# Mutating a nanobody against a YlmC/YmxH family sporulation protein

The target is a YlmC/YmxH family sporulation protein from Bacillota: MKLSDLENKDVVNMMNGKNIGHIVDIKINPSTGGISSVILSPCKPQRGLFSKTEFMELSWSNIKKIGDDVILIHLS

The starting binder is this nanobody, numbered sequentially: QVQLQESGGGLVQAGGSLRLSCAASGYTSPLIFMGWYRQAPGKEREFVAAITLGGSTYYADSVKGRFTISRDNAKNTVYLQMNSLKPEDTAVYYCAALEETDSVTPYWGQGTQVTVSS

Here is the predicted structure of the unmutated complex.
Amino acid sequence: MKLSDLENKDVVNMMNGKNIGHIVDIKINPSTGGISSVILSPCKPQRGLFSKTEFMELSWSNIKKIGDDVILIHLS
Amino acid sequence: QVQLQESGGGLVQAGGSLRLSCAASGYTSPLIFMGWYRQAPGKEREFVAAITLGGSTYYADSVKGRFTISRDNAKNTVYLQMNSLKPEDTAVYYCAALEETDSVTPYWGQGTQVTVSS
């Protein structure tokens, strides 16, 4: 599985069914070499000339299933 | 607007089975996520099961091995086969669906009551 395969999937919080965006980056823990978190771009980017997209970081442990077309996460 | 209609709820004895259905209409793009949630009186709504357009499934730990979710993509209808029902499964069961286009918030059905008597 490639990072680009993850980027094409909608990320859905299974607890409420909301689409919270797409994976755009990952963070690696340099001490272990493992993935510590994923960086999400929201479905609805901020608008306007001075607005910046606010990315969301989620722990890798929040990912519950990587399906063919969606990634299911658990956020309380 | 997407509309979801649940059916199949009712009263059943512990150990029995029910099959819930949720028919979707009014969608203008594929429903990429469909799921079942439940809410018992005095409790928060909780996740039960979900199925994606591609057929991937996920279940809450409390229902694994007893409940099976499936979908008919041609009809955009999702099913929940509930076996070995327990009194703890008593709740209003809600269907939810997420449309592919720029919708962040899922659509919800009105719910169907499932009551499991001992």

All structures and changes in binding described here are computed predictions, unconfirmed by measurement.

## T52S

What happens to binding when the binder carries T52S? It is predicted to improve greatly, and this variant becomes the running best.

In CDR2, Ser52 hydrogen-bonds to the target's Asp69 and touches Val70, just as threonine did. Shedding a methyl group may let the binder settle differently: its Phe33, Phe47 and Ser56 gain contact with the target's Val70, Leu72 and Gly67, respectively, while some contacts elsewhere lapse.

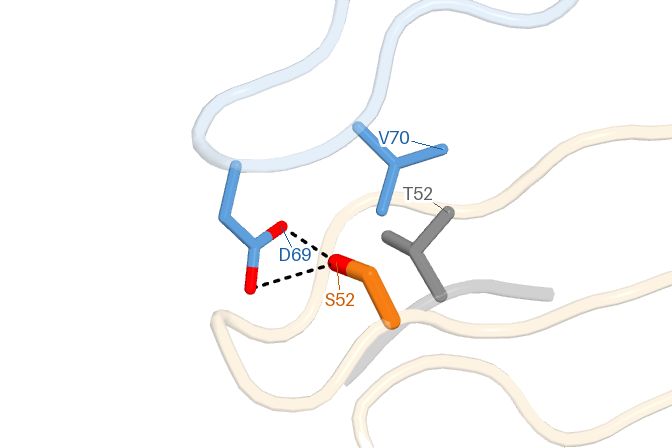
T52S beside the target's Asp69 and Val70, with the old side chain gray, the new one orange and target residues blue. Throughout, dashed lines are the polar contacts of just the one model drawn; the text counts only contacts that most of the models share.

## F33W

Would one expect F33W to bind less well than the running best? Yes, much weaker binding is predicted.

Phe33, in CDR1, rests on the target's hydrophobic Val12, Val70 and Leu72. Tryptophan loses Val70, and the binder's Ser56 and Thr57 lose hydrogen bonds to the target. The larger ring may push CDR2 out of place.

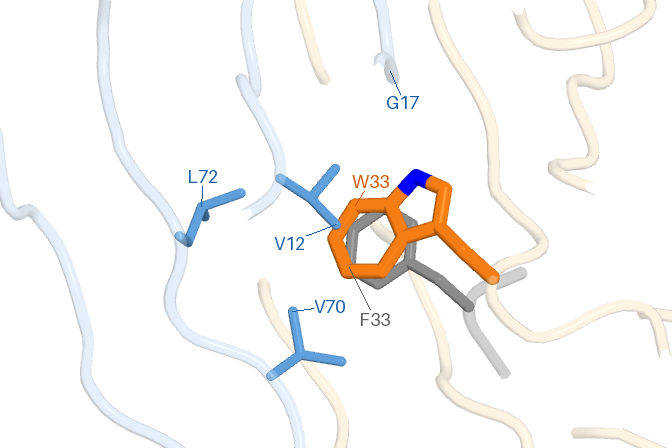
F33W with the target's Val12, Gly17, Val70 and Leu72.

## V104Y

Does V104Y make this a better binder? No, predicted binding is about the same, so valine stays.

This CDR3 residue trades contact with the target's Cys43 for Lys18 but keeps its backbone-to-backbone hydrogen bond with Asn19. Either side chain permits that bond, which may explain the tolerance.

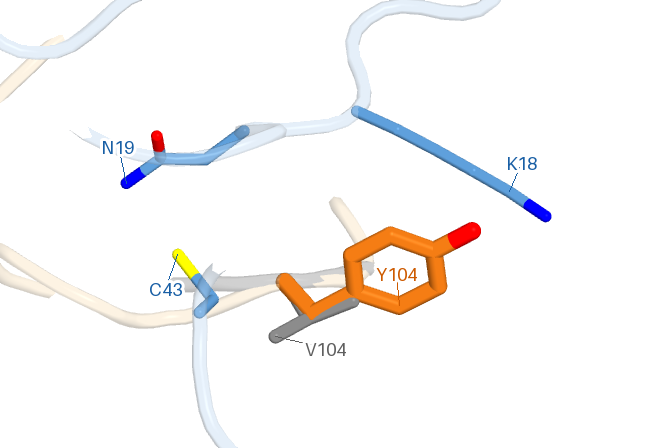
V104Y with the target's Lys18, Asn19 and Cys43.

## Y58L

Is Y58L beneficial, detrimental or neutral? It is predicted to be strongly detrimental.

Tyr58, in CDR2, lies against the target's Lys65, Gly67, Val70 and Leu72 and hydrogen-bonds to the backbone of Val70. Leucine touches only Met14 and Leu72 and has no hydroxyl to make that bond. Hydrophobicity alone seems insufficient here.

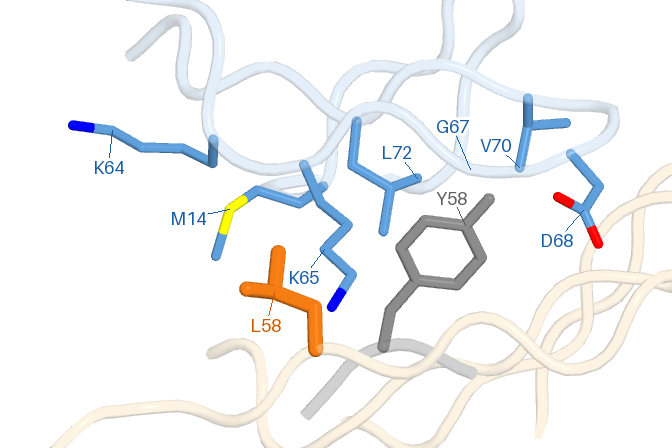
Y58L with target residues including Met14, Lys65, Gly67, Val70 and Leu72.

## T57A

Would swapping the running best for T57A improve our hit? No, the prediction is a setback.

Both threonine and alanine hydrogen-bond through their backbone to the target's Lys65, so the contacts do not explain the loss. Threonine favors extended backbones and may help hold this part of CDR2 in shape.

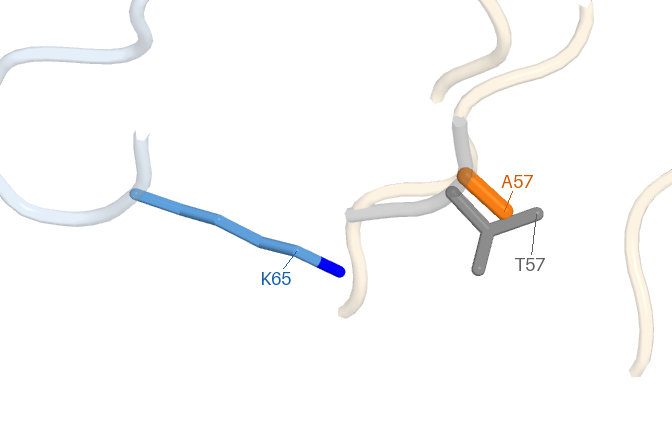
T57A beside the target's Lys65.

## L98V

If the running best acquired L98V, which way would binding move? Sharply downward, according to the prediction.

Leu98, in CDR3, nestles against the target's Val12 and Asn19. Valine is shorter and may fail to reach them, but this variant's pose is too uncertain to tell.

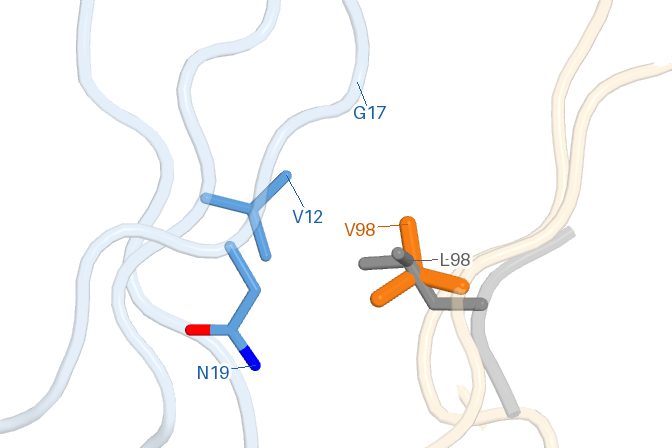
L98V with the target's Val12, Gly17 and Asn19.

## T105D

What does T105D do to binding? Predicted binding stays level, and the mutation is not kept.

Thr105, in CDR3, only grazes the target's Lys18, whereas aspartate forms a salt bridge with it. Meanwhile, the binder's Ser56 loses a hydrogen bond to the target's Asp68. The changes may cancel, or the bridge may offer little over contact with water.

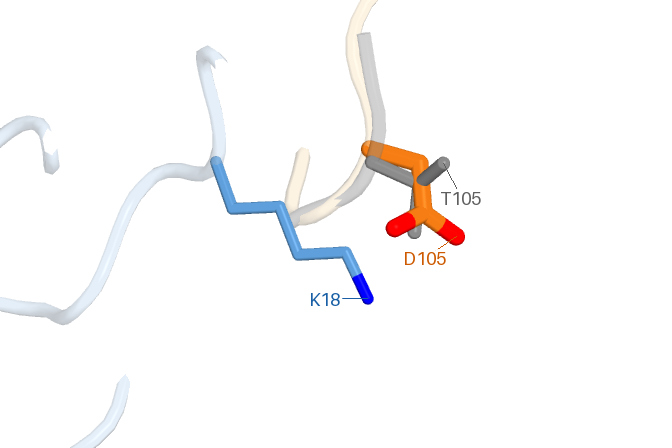
T105D beside the target's Lys18.

## T101I

Should we anticipate weaker binding from T101I? No, comparable binding is expected, and threonine stays.

Neither side chain makes lasting contact with the target from this CDR3 position, so the added hydrophobic surface apparently has nothing to settle against.

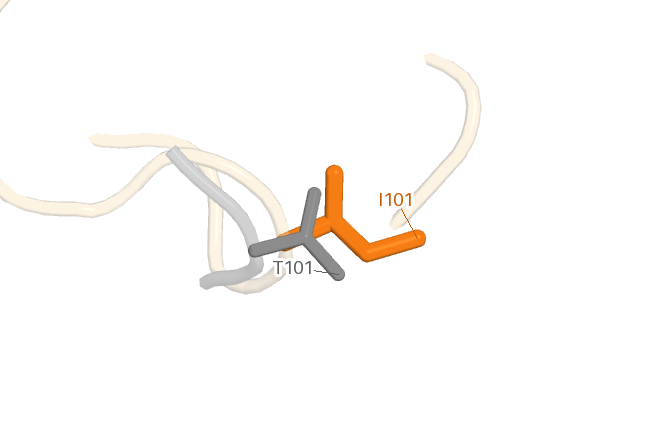
T101I, with no target residue close enough to be drawn.

## Y58H

Is the binder better with Y58H? No, it is predicted to be far worse.

Histidine touches the target's Met14, Lys64 and Leu72, giving up tyrosine's contacts with Lys65, Gly67 and Val70, including the hydrogen bond. The binder's Phe33 and Ser52 also lose Val70. A polar ring apparently falls short without tyrosine's reach.

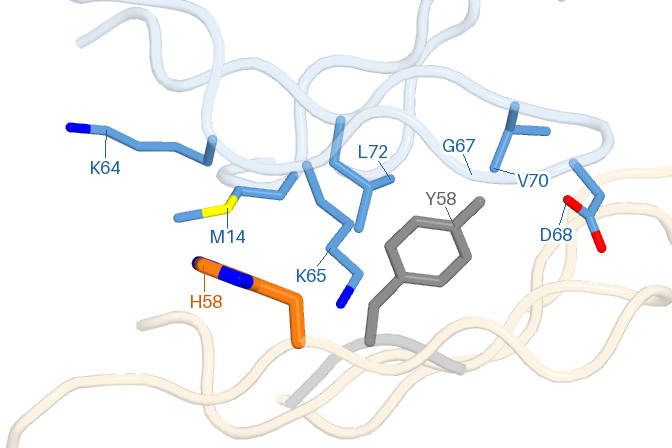
Y58H with target residues including Met14, Lys64, Lys65, Val70 and Leu72.

## S56W

Would you call S56W helpful, harmful or neutral? The prediction is that it is very harmful.

Ser56, in CDR2, sits against the target's Gly67 and hydrogen-bonds to both the backbone and side chain of Asp68. Tryptophan touches Lys65, Gly67 and Leu72 but forfeits those bonds, and the binder's Thr57 loses its bond to Lys65. Bulk probably disrupts a close fit against this target loop.

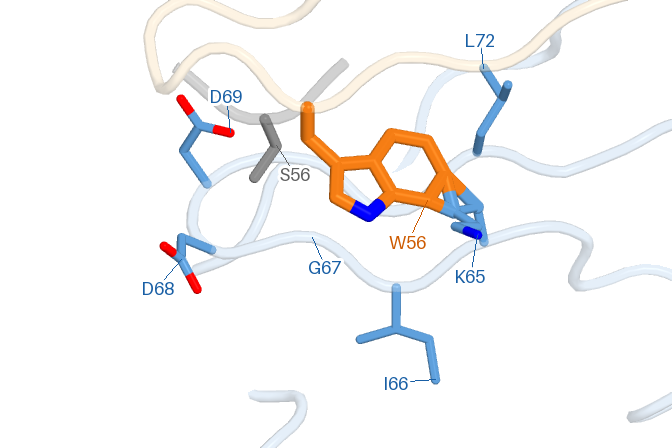
S56W with target residues including Lys65, Gly67, Asp68 and Leu72.

## D102I

Would D102I be an upgrade on the running best? No, it is a predicted step backward.

Asp102, in CDR3, brushes the target's Lys44, and isoleucine only skims Cys43 and Lys44. Such faint contacts explain little, though losing a negative charge near lysine could matter.

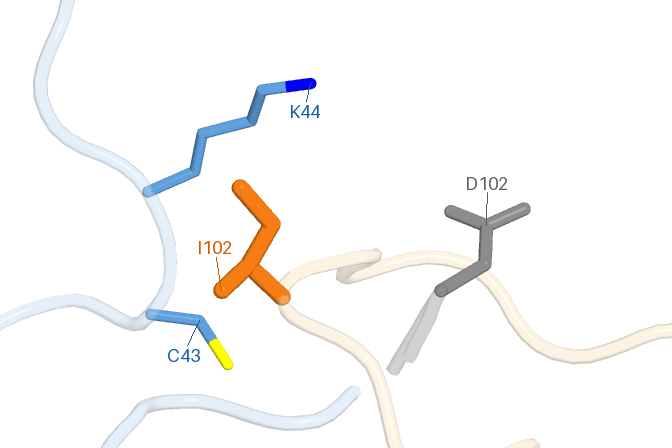
D102I near the target's Cys43 and Lys44, with the old binder laid onto the new pose.

## I32F

Suppose the running best gains I32F: where does binding go? It is predicted to stay flat, so isoleucine remains.

Ile32, in CDR1, touches the target's Asp10. Phenylalanine keeps that contact and also reaches Asp69 and Val70. There seems to be room for a ring, but touching more of the target need not help.

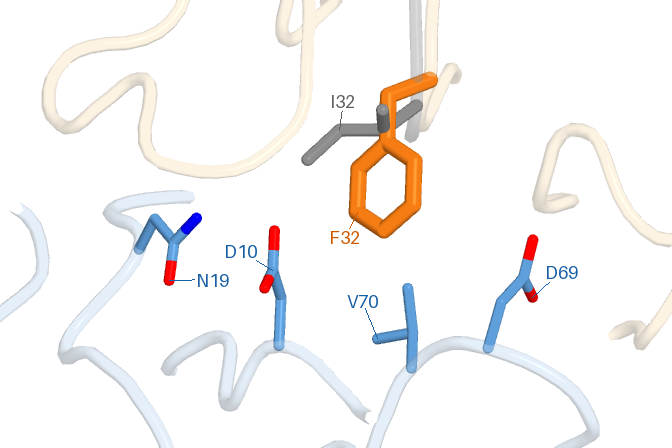
I32F with the target's Asp10, Asn19, Asp69 and Val70.

## S52I

How does binding respond to S52I? It is predicted to deteriorate sharply.

Isoleucine touches the target's Val70 and Leu72 but cannot make serine's hydrogen bond to Asp69. The pose shifts, and the binder's Gly54 loses its own bond to Asp69. Together with the threonine comparison, this suggests that the position suits a hydroxyl with minimal bulk.

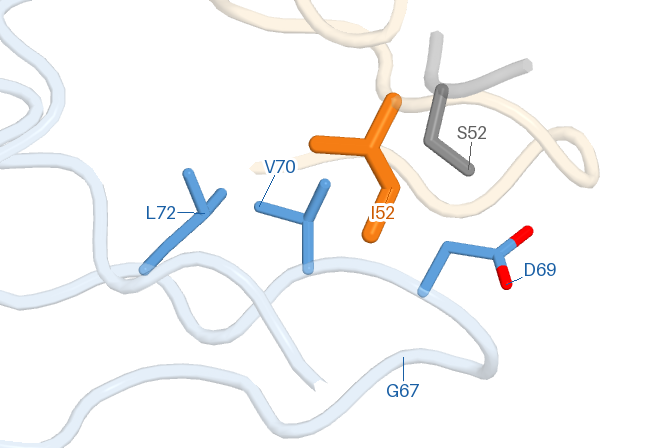
S52I with the target's Gly67, Asp69, Val70 and Leu72.

## G54R

Would one expect G54R to weaken binding? No, better binding is predicted, and this variant, which retains T52S, becomes the running best.

Arg54, in CDR2, keeps glycine's backbone hydrogen bond to the target's Asp69 and adds side-chain contact with Asp68 and Asp69. Positive charge plausibly suits this acidic loop, although no salt bridge is modelled. The binder's Ser56 loses its bond to the Asp68 side chain but keeps the one to its backbone.

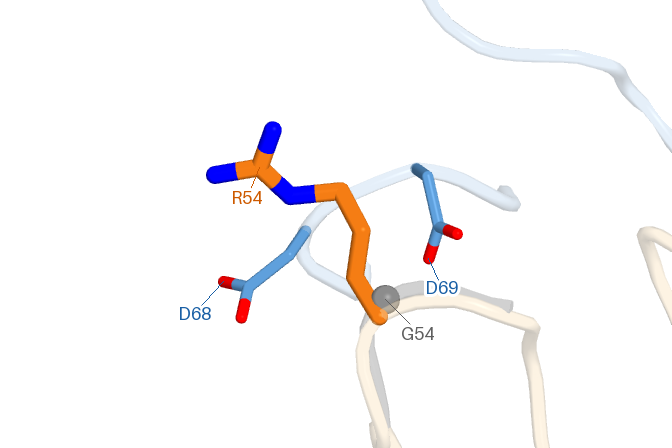
G54R beside the target's Asp68 and Asp69.

## S56Y

Does S56Y improve the binder? No, predicted binding is much worse.

Tyrosine lies against the target's Gly67 and Asp68 but loses serine's hydrogen bond to the Asp68 backbone. A new contact between the binder's Val104 and the target's Lys44 does not compensate. As with tryptophan, a large ring seems unable to stand in for a small hydrogen-bonding side chain.

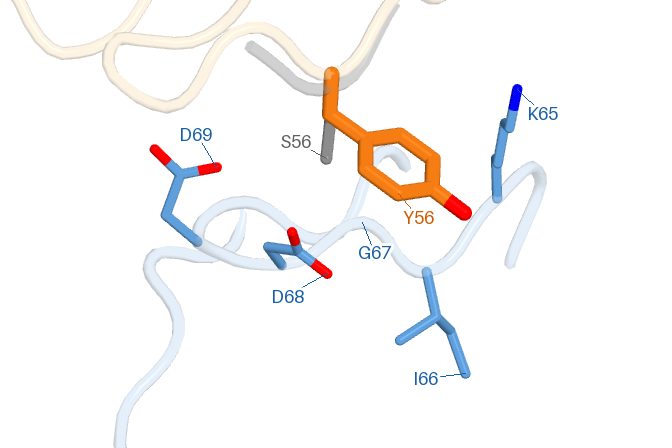
S56Y with target residues including Gly67, Asp68 and Asp69.

## Y58K

Does Y58K count as beneficial, detrimental or neutral? Strongly detrimental, by prediction.

No reliable pose emerges, so lysine's contacts are unknown. Like leucine and histidine, it lacks the long, hydroxyl-tipped ring with which tyrosine covers the target's Val70 and Leu72 and bonds to the Val70 backbone, a plausible reason for all these losses.

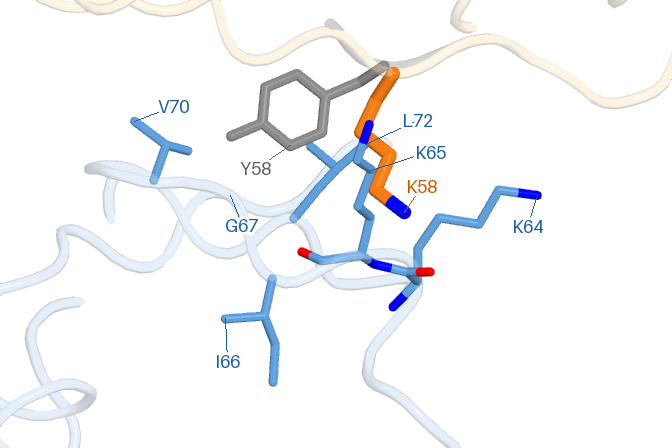
Y58K laid onto the earlier design's pose, with target residues including Lys64, Lys65, Val70 and Leu72.

## The resulting design

The best design overall carries T52S+G54R: QVQLQESGGGLVQAGGSLRLSCAASGYTSPLIFMGWYRQAPGKEREFVAAISLRGSTYYADSVKGRFTISRDNAKNTVYLQMNSLKPEDTAVYYCAALEETDSVTPYWGQGTQVTVSS

It is predicted to bind far better than the starting nanobody, with moderate confidence in the modelled interface.

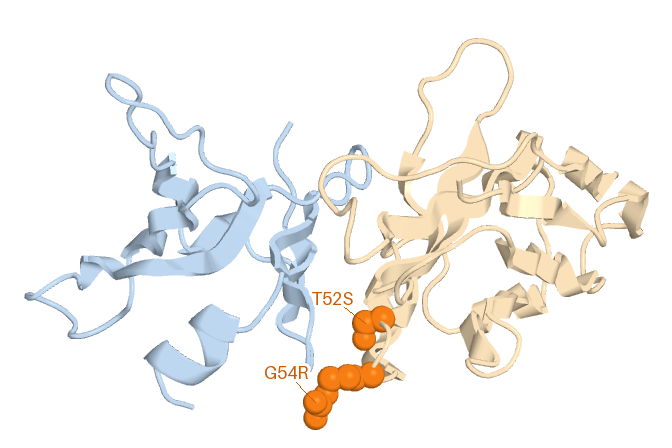
The whole final complex, with the target pale blue, the binder pale orange and the side chains that differ from the start as orange spheres.

## What this target wants from a binder

The predictions favor a close-fitting CDR2 along the target's Lys65 to Leu72. On the binder, that means a small hydroxyl side chain at 52 for Asp69, arginine at 54 beside the acidic loop, serine at 56 for the Asp68 backbone, threonine at 57 and tyrosine at 58 for Val70 and Leu72.

They also favor keeping the binder's Phe33 and Leu98 against the target's Val12. In the model, framework residues Tyr37 and Phe47 hold the target's Met14 and Asp61 pairs with its Lys64, though these positions were not varied.

Binder positions 32, 101, 104 and 105 tolerate the mutations tried, without predicted gain. The changes to avoid are added bulk at 33, 52 or 56, trimming 57 or 98, replacing Tyr58, and swapping Asp102 for hydrophobic isoleucine.